Mutating a nanobody against a Pseudanabaena nuclease

The surface this nanobody covered on its target, a nuclease from Pseudanabaena, was a patchwork of loops, strands and helices. It was rich in glutamate and aspartate, with prolines and aromatic rings set among the acids. All structures and outcomes here were computed rather than measured, with each change in binding reflecting how a structure prediction model rated that variant's interface.

Target sequence (possibly one domain of the protein): MTATEISDRLTKLSEGLLFPSESEYPLEPFTWKSATLNRKTILTQSGKPAKTPIKEISLEELFAPVVTDQDWFEDADREIAQRFRDLQTAIATLENVQVFRLGKVKIDVYIIGAIGNDLVGLKTTVVET

Starting nanobody: EVQLVESGGGLVQPGRSLTLSCAASGSISSIYFMGWYRQAPGKQRELVAAIMGVRIYYADSVKGRFTISRDNAKNSIYLQMNSLRPEDTALYYCARADSYDWEQLYWGQGTQVTVSS

Numbering runs sequentially along each chain, without an antibody scheme. Residues belong to the binder unless I label them as the target's. Each step made one mutation in the best design so far.

Step 1 was I31D, at a CDR1 isoleucine with no steady contact to the target. The prediction flagged a large affinity loss, and I31 stayed. The model could no longer place the binder with confidence, so there were no contacts to explain it. An added negative charge may have been unwelcome near so acidic a surface, or the isoleucine may have supported its own loop.

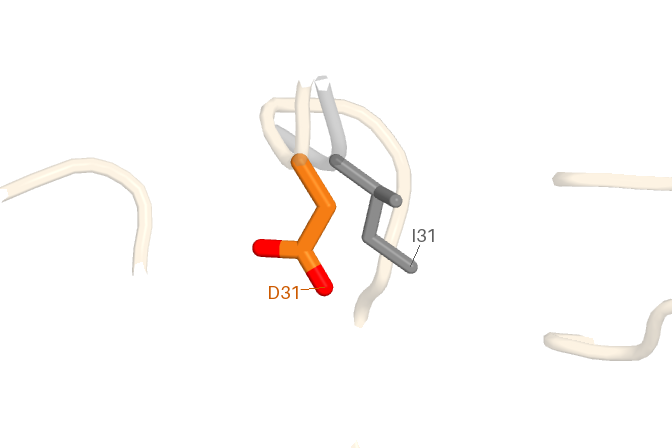
I31D, with no target residue near enough to draw; close-ups show the old side chain in gray, the new one in orange and target residues in blue. Dashes in these pictures mark polar contacts in a single prediction; a bond that most other predictions lack is treated as absent in the text.

Step 2 was Y57W in CDR2, where the tyrosine lay against target W72 and D77 and hydrogen-bonded to the latter. My read of the prediction was a probable gain in affinity, and Y57W was carried forward. The tryptophan kept only target W72, while W102 in CDR3 picked up target A64. A broader ring against the target's tryptophan was probably worth more than the hydrogen bond.

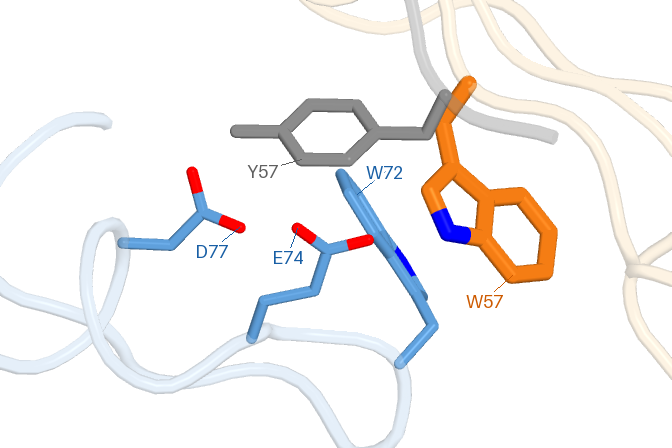
Y57W with target W72, E74 and D77.

Step 3, Y32V, replaced a CDR1 tyrosine resting on target P20 and P65. This weakened predicted affinity and was dropped. Valine made no lasting contact, and although new contacts appeared elsewhere, Y100 lost target I57 and W102 lost target Q70. Aromatic rings sit well against prolines, and valine was probably too short to reach them.

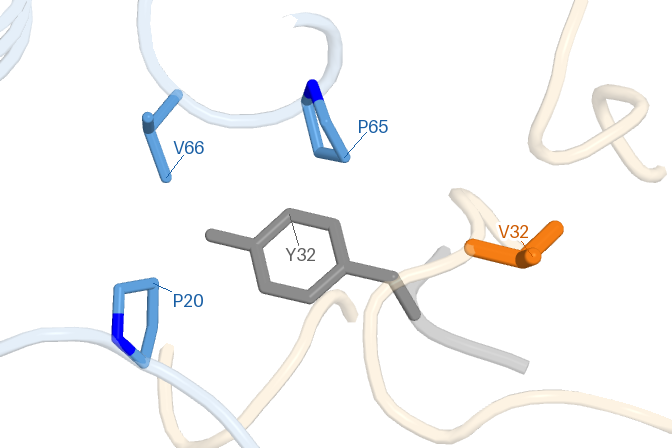
Y32V with target P20, P65 and V66.

Step 4 was S30G, at a CDR1 serine that touched and hydrogen-bonded to target E128. With this mutation included, the binder was expected to underperform the best design so far. Glycine only grazed target E22 and E128, M52 lost target F73, and R55 lost its salt bridge to target E74. Removing the side chain probably cost a foothold and loosened the loop.

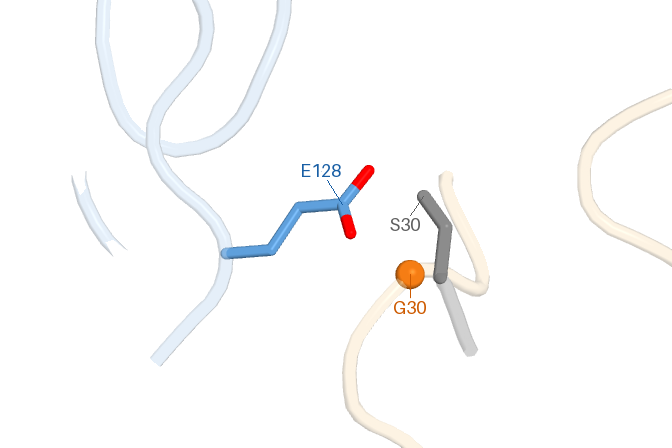
S30G with target E128.

Step 5, S30Y, put a ring in place of that same serine and its hydrogen bond to target E128. It was flagged as making little difference to predicted affinity, so serine stayed. The tyrosine lay against target E22 and E128 without the hydrogen bond, suggesting that extra packing roughly paid for the lost polar contact.

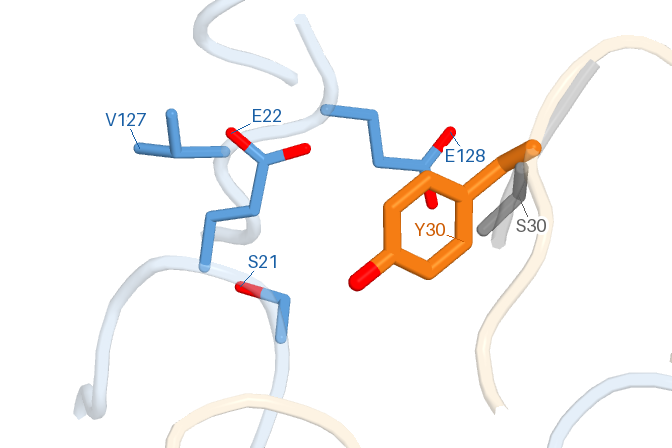
S30Y with target S21, E22, V127 and E128.

Step 6 was V54D in CDR2. The valine sat against target S23 and E24, with a hydrogen bond between its backbone and that of target S21. I read this one as a probable large loss in computed affinity. No reliable binding arrangement emerged. The likely trouble was a carboxylate placed beside target E22 and E24, where it would be both repelled and partly stripped of water.

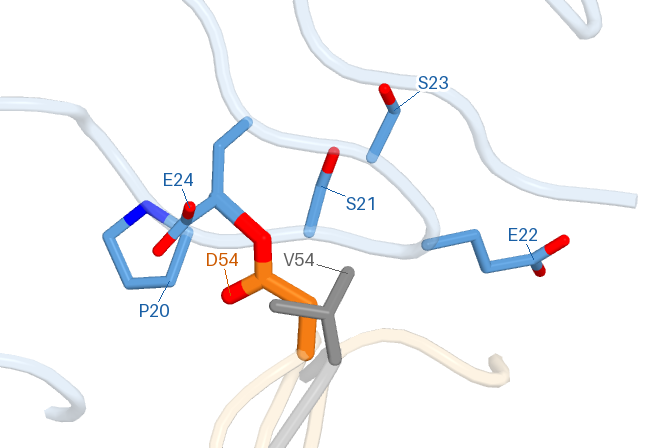
V54D with the target stretch from P20 to E24.

Step 7, F33R, changed a CDR1 phenylalanine that leaned on target W72. It sharply weakened predicted affinity, and the binder's placement became uncertain. A positive charge might seem a good match for an acidic target, but this position faced a tryptophan and probably suited a compact, nonpolar ring better.

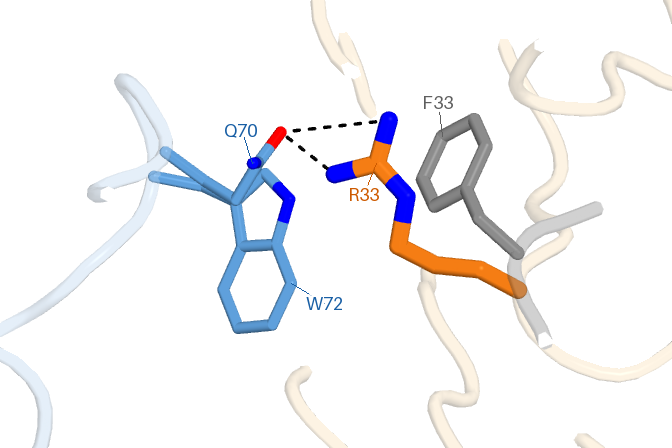
F33R with target Q70 and W72.

Step 8 was S99T, at a CDR3 serine that only brushed target E61, A64 and P65. With threonine there, the binder was predicted to outbind the best design so far, so S99T joined Y57W. The threonine itself just skimmed target P65, but neighbouring Y100 gained a hydrogen bond to target E128. I suspect the branched side chain steadied CDR3 and helped aim that tyrosine.

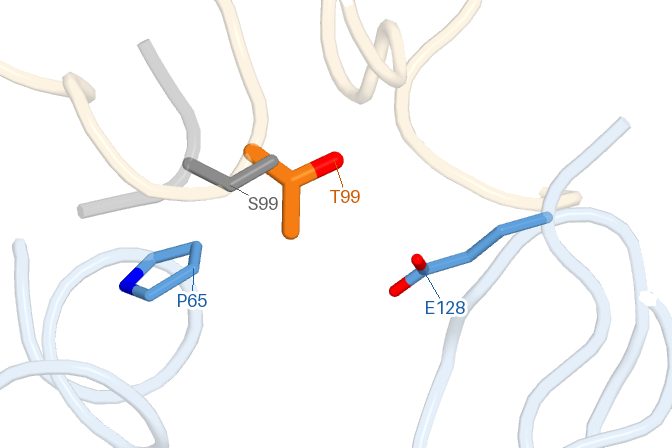
S99T with target P65 and E128.

Step 9 tried I31D on the design carrying Y57W and S99T, where the isoleucine still had no regular partner on the target. The model flagged a large affinity loss and again could not settle on a placement. Whatever the aspartate disturbed, the gains in the other loops apparently did not offset it.

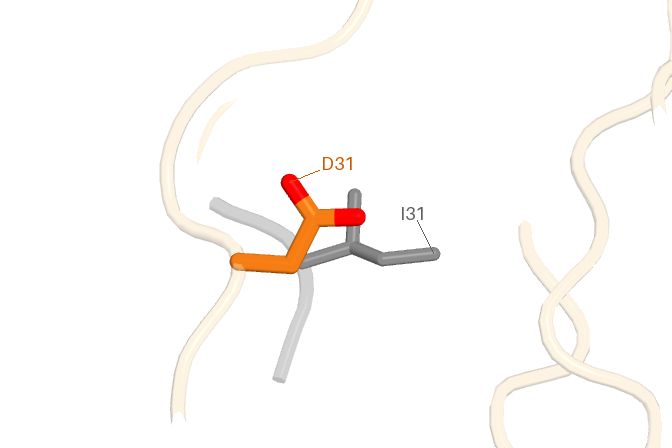
I31D, with no target residue close enough to show.

Step 10 was Y100L in CDR3. The tyrosine rested on target I57 and R101 and hydrogen-bonded to target R101 and E128. My read was a probable steep drop in modelled affinity. Leucine held no steady contact with the target. It was hydrophobic, but lacked the flat ring and hydroxyl that seemed to let tyrosine serve both nonpolar and charged partners.

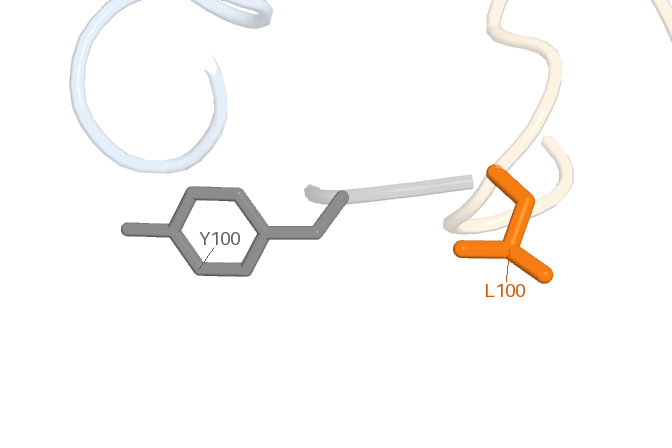
Y100L, with the old binder laid onto the new pose and no target residue near enough to draw.

Step 11, W57Y, restored the original tyrosine where tryptophan lay against target W72. This lowered predicted affinity, so tryptophan stayed. The hydrogen bond to target D77 returned and V54 picked up target E22, but R55 lost its salt bridge to target E74. With the swap now run in both directions, the larger ring again appeared to matter more than the hydroxyl.

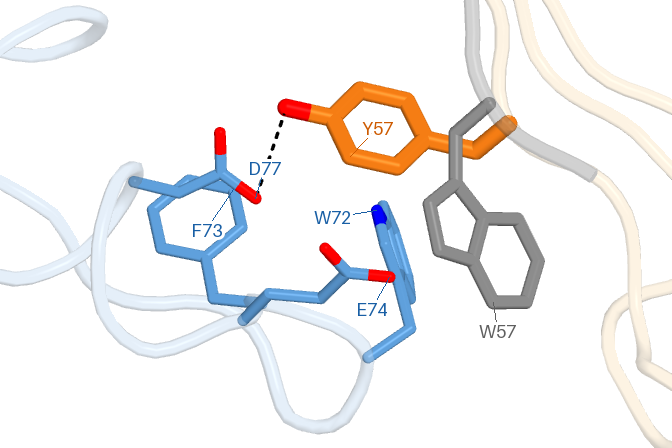
W57Y with target W72, F73, E74 and D77.

Step 12 was Y100P, at the tyrosine that linked target I57, R101 and E128. As long as it carried this proline, the binder was expected to trail the best design so far. Proline made only glancing contact with target E61 and A64, while T99 settled onto target P65 and framework N72 onto target T129. As with leucine, losing the tyrosine's contacts was the likely cost, though the new packing may have softened it here.

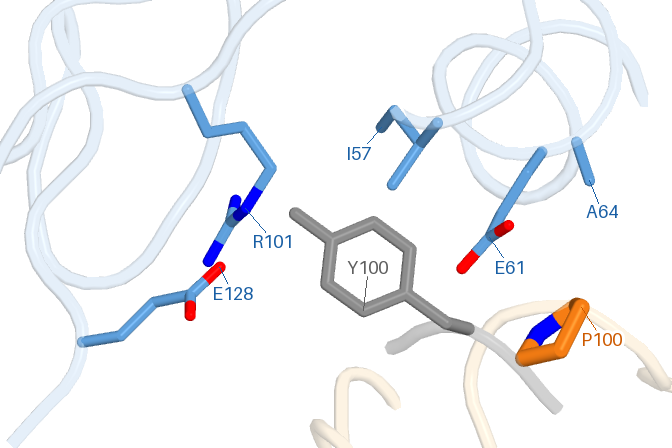
Y100P with target I57, E61, A64, R101 and E128.

Step 13, A97Q, changed a CDR3 alanine that had no consistent contact with the target. The prediction flagged an affinity gain, and A97Q was kept alongside Y57W and S99T. Glutamine had no steady target contact either. Elsewhere, M52 gained target Q70 and W102 lost target T68. Those shifts did not clearly explain the gain, though an indirect effect on loop shape was plausible.

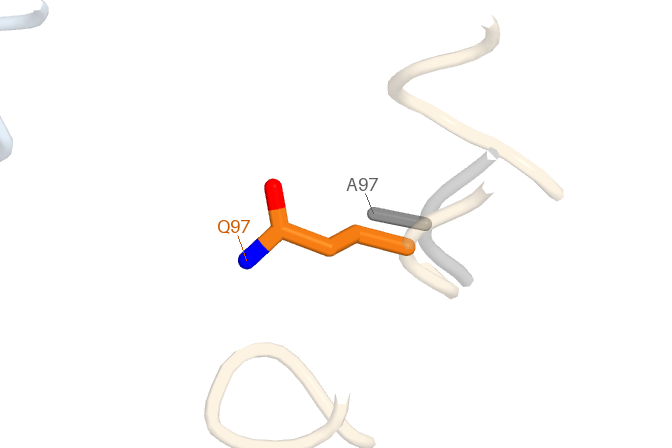
A97Q, with no target residue within drawing range.

Step 14 put I31D into this updated design, with the isoleucine still making no firm target contact. I read it as a probable large loss in predicted affinity. This time contacts could be traced, and the aspartate had no steady ones. S30 lost target E128, M52 lost target Q70 and R55 lost target W72, while V54 gained target E22 and W102 regained target T68. The same result on three backgrounds suggested an indirect cause, such as loop shape or long-range repulsion.

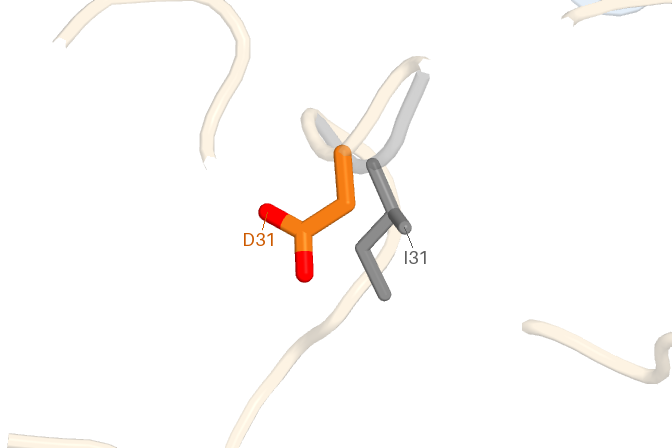
I31D, with no target residue near enough to appear.

Step 15 was F33N, at a phenylalanine that by now only grazed target W72. It reduced predicted affinity and was not kept. Asparagine hydrogen-bonded to target Q70 and W72, but the rest of CDR1 changed partners: S30 moved from target E128 to E22, I31 met target P65, and Y32 lost both target prolines. Taken with F33R, this suggested that the phenylalanine helped hold CDR1 in position.

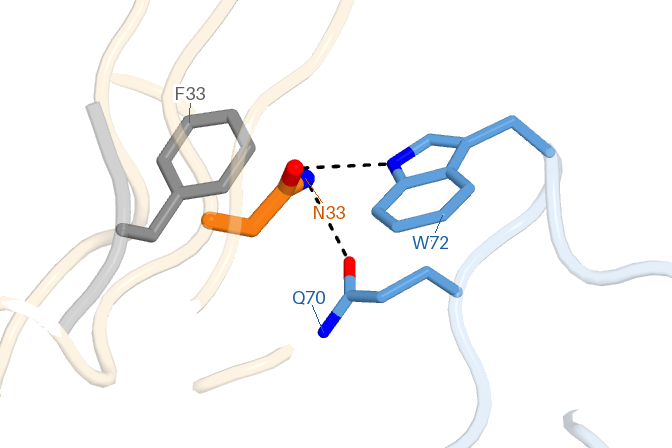
F33N with target Q70 and W72.

Step 16, S30W, replaced the serine lying against target E128. With tryptophan included, the binder was predicted to fall short of the best design so far. The new ring touched target S21, E22 and E128 and hydrogen-bonded to target E22. However, M52 lost target Q70, R55 lost target W72 and Y100 lost target I57. Tyrosine had been tolerated here earlier, so the still larger ring may have nudged the rest of the interface out of place.

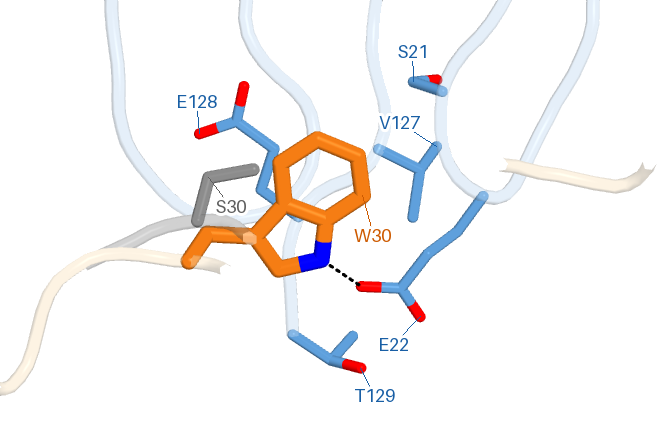
S30W with target S21, E22, V127, E128 and T129.

The best design overall carried Y57W, S99T and A97Q. It was predicted to bind far better than the start, with a confidently modelled interface.

Final sequence: EVQLVESGGGLVQPGRSLTLSCAASGSISSIYFMGWYRQAPGKQRELVAAIMGVRIWYADSVKGRFTISRDNAKNSIYLQMNSLRPEDTALYYCARQDTYDWEQLYWGQGTQVTVSS

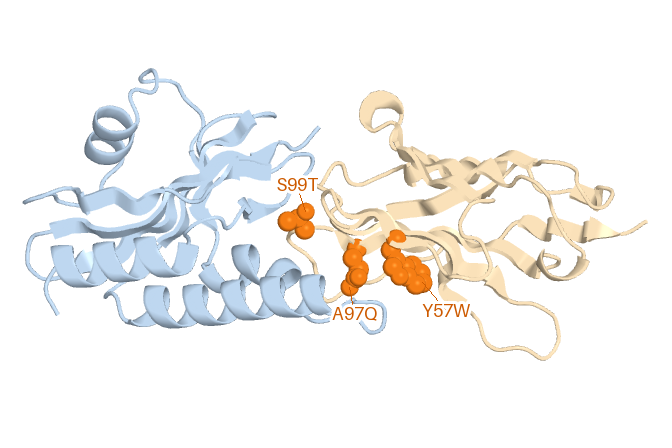
The whole final complex, with the target in pale blue, the binder in pale orange and the side chains that differ from the start as orange spheres.

For this target, the predictions favored aromatic side chains at several anchor points. Tryptophan at binder position 57 suited target W72, which L47, M52 and R55 also surrounded. Tyrosine at 32 covered target P20 and P65, and tyrosine at 100 combined packing on target I57 with hydrogen bonds to target R101 and E128. Other contacts went untested by mutation: W102 lay on target A64 and P65, R55 formed salt bridges with target E74 and D77, and N72 hydrogen-bonded to target E22 and T129.

Around those anchors, the predictions favored valine at 54, isoleucine at 31, phenylalanine at 33, threonine at 99 and glutamine at 97, although all but the valine touched the target little or not at all. Position 30 accepted serine or tyrosine. The predictions argued against aspartate at 31 or 54, arginine or asparagine at 33, glycine or tryptophan at 30, and smaller side chains at 32, 57 or 100. New hydrogen bonds did not improve predicted binding when established contacts were lost along with them.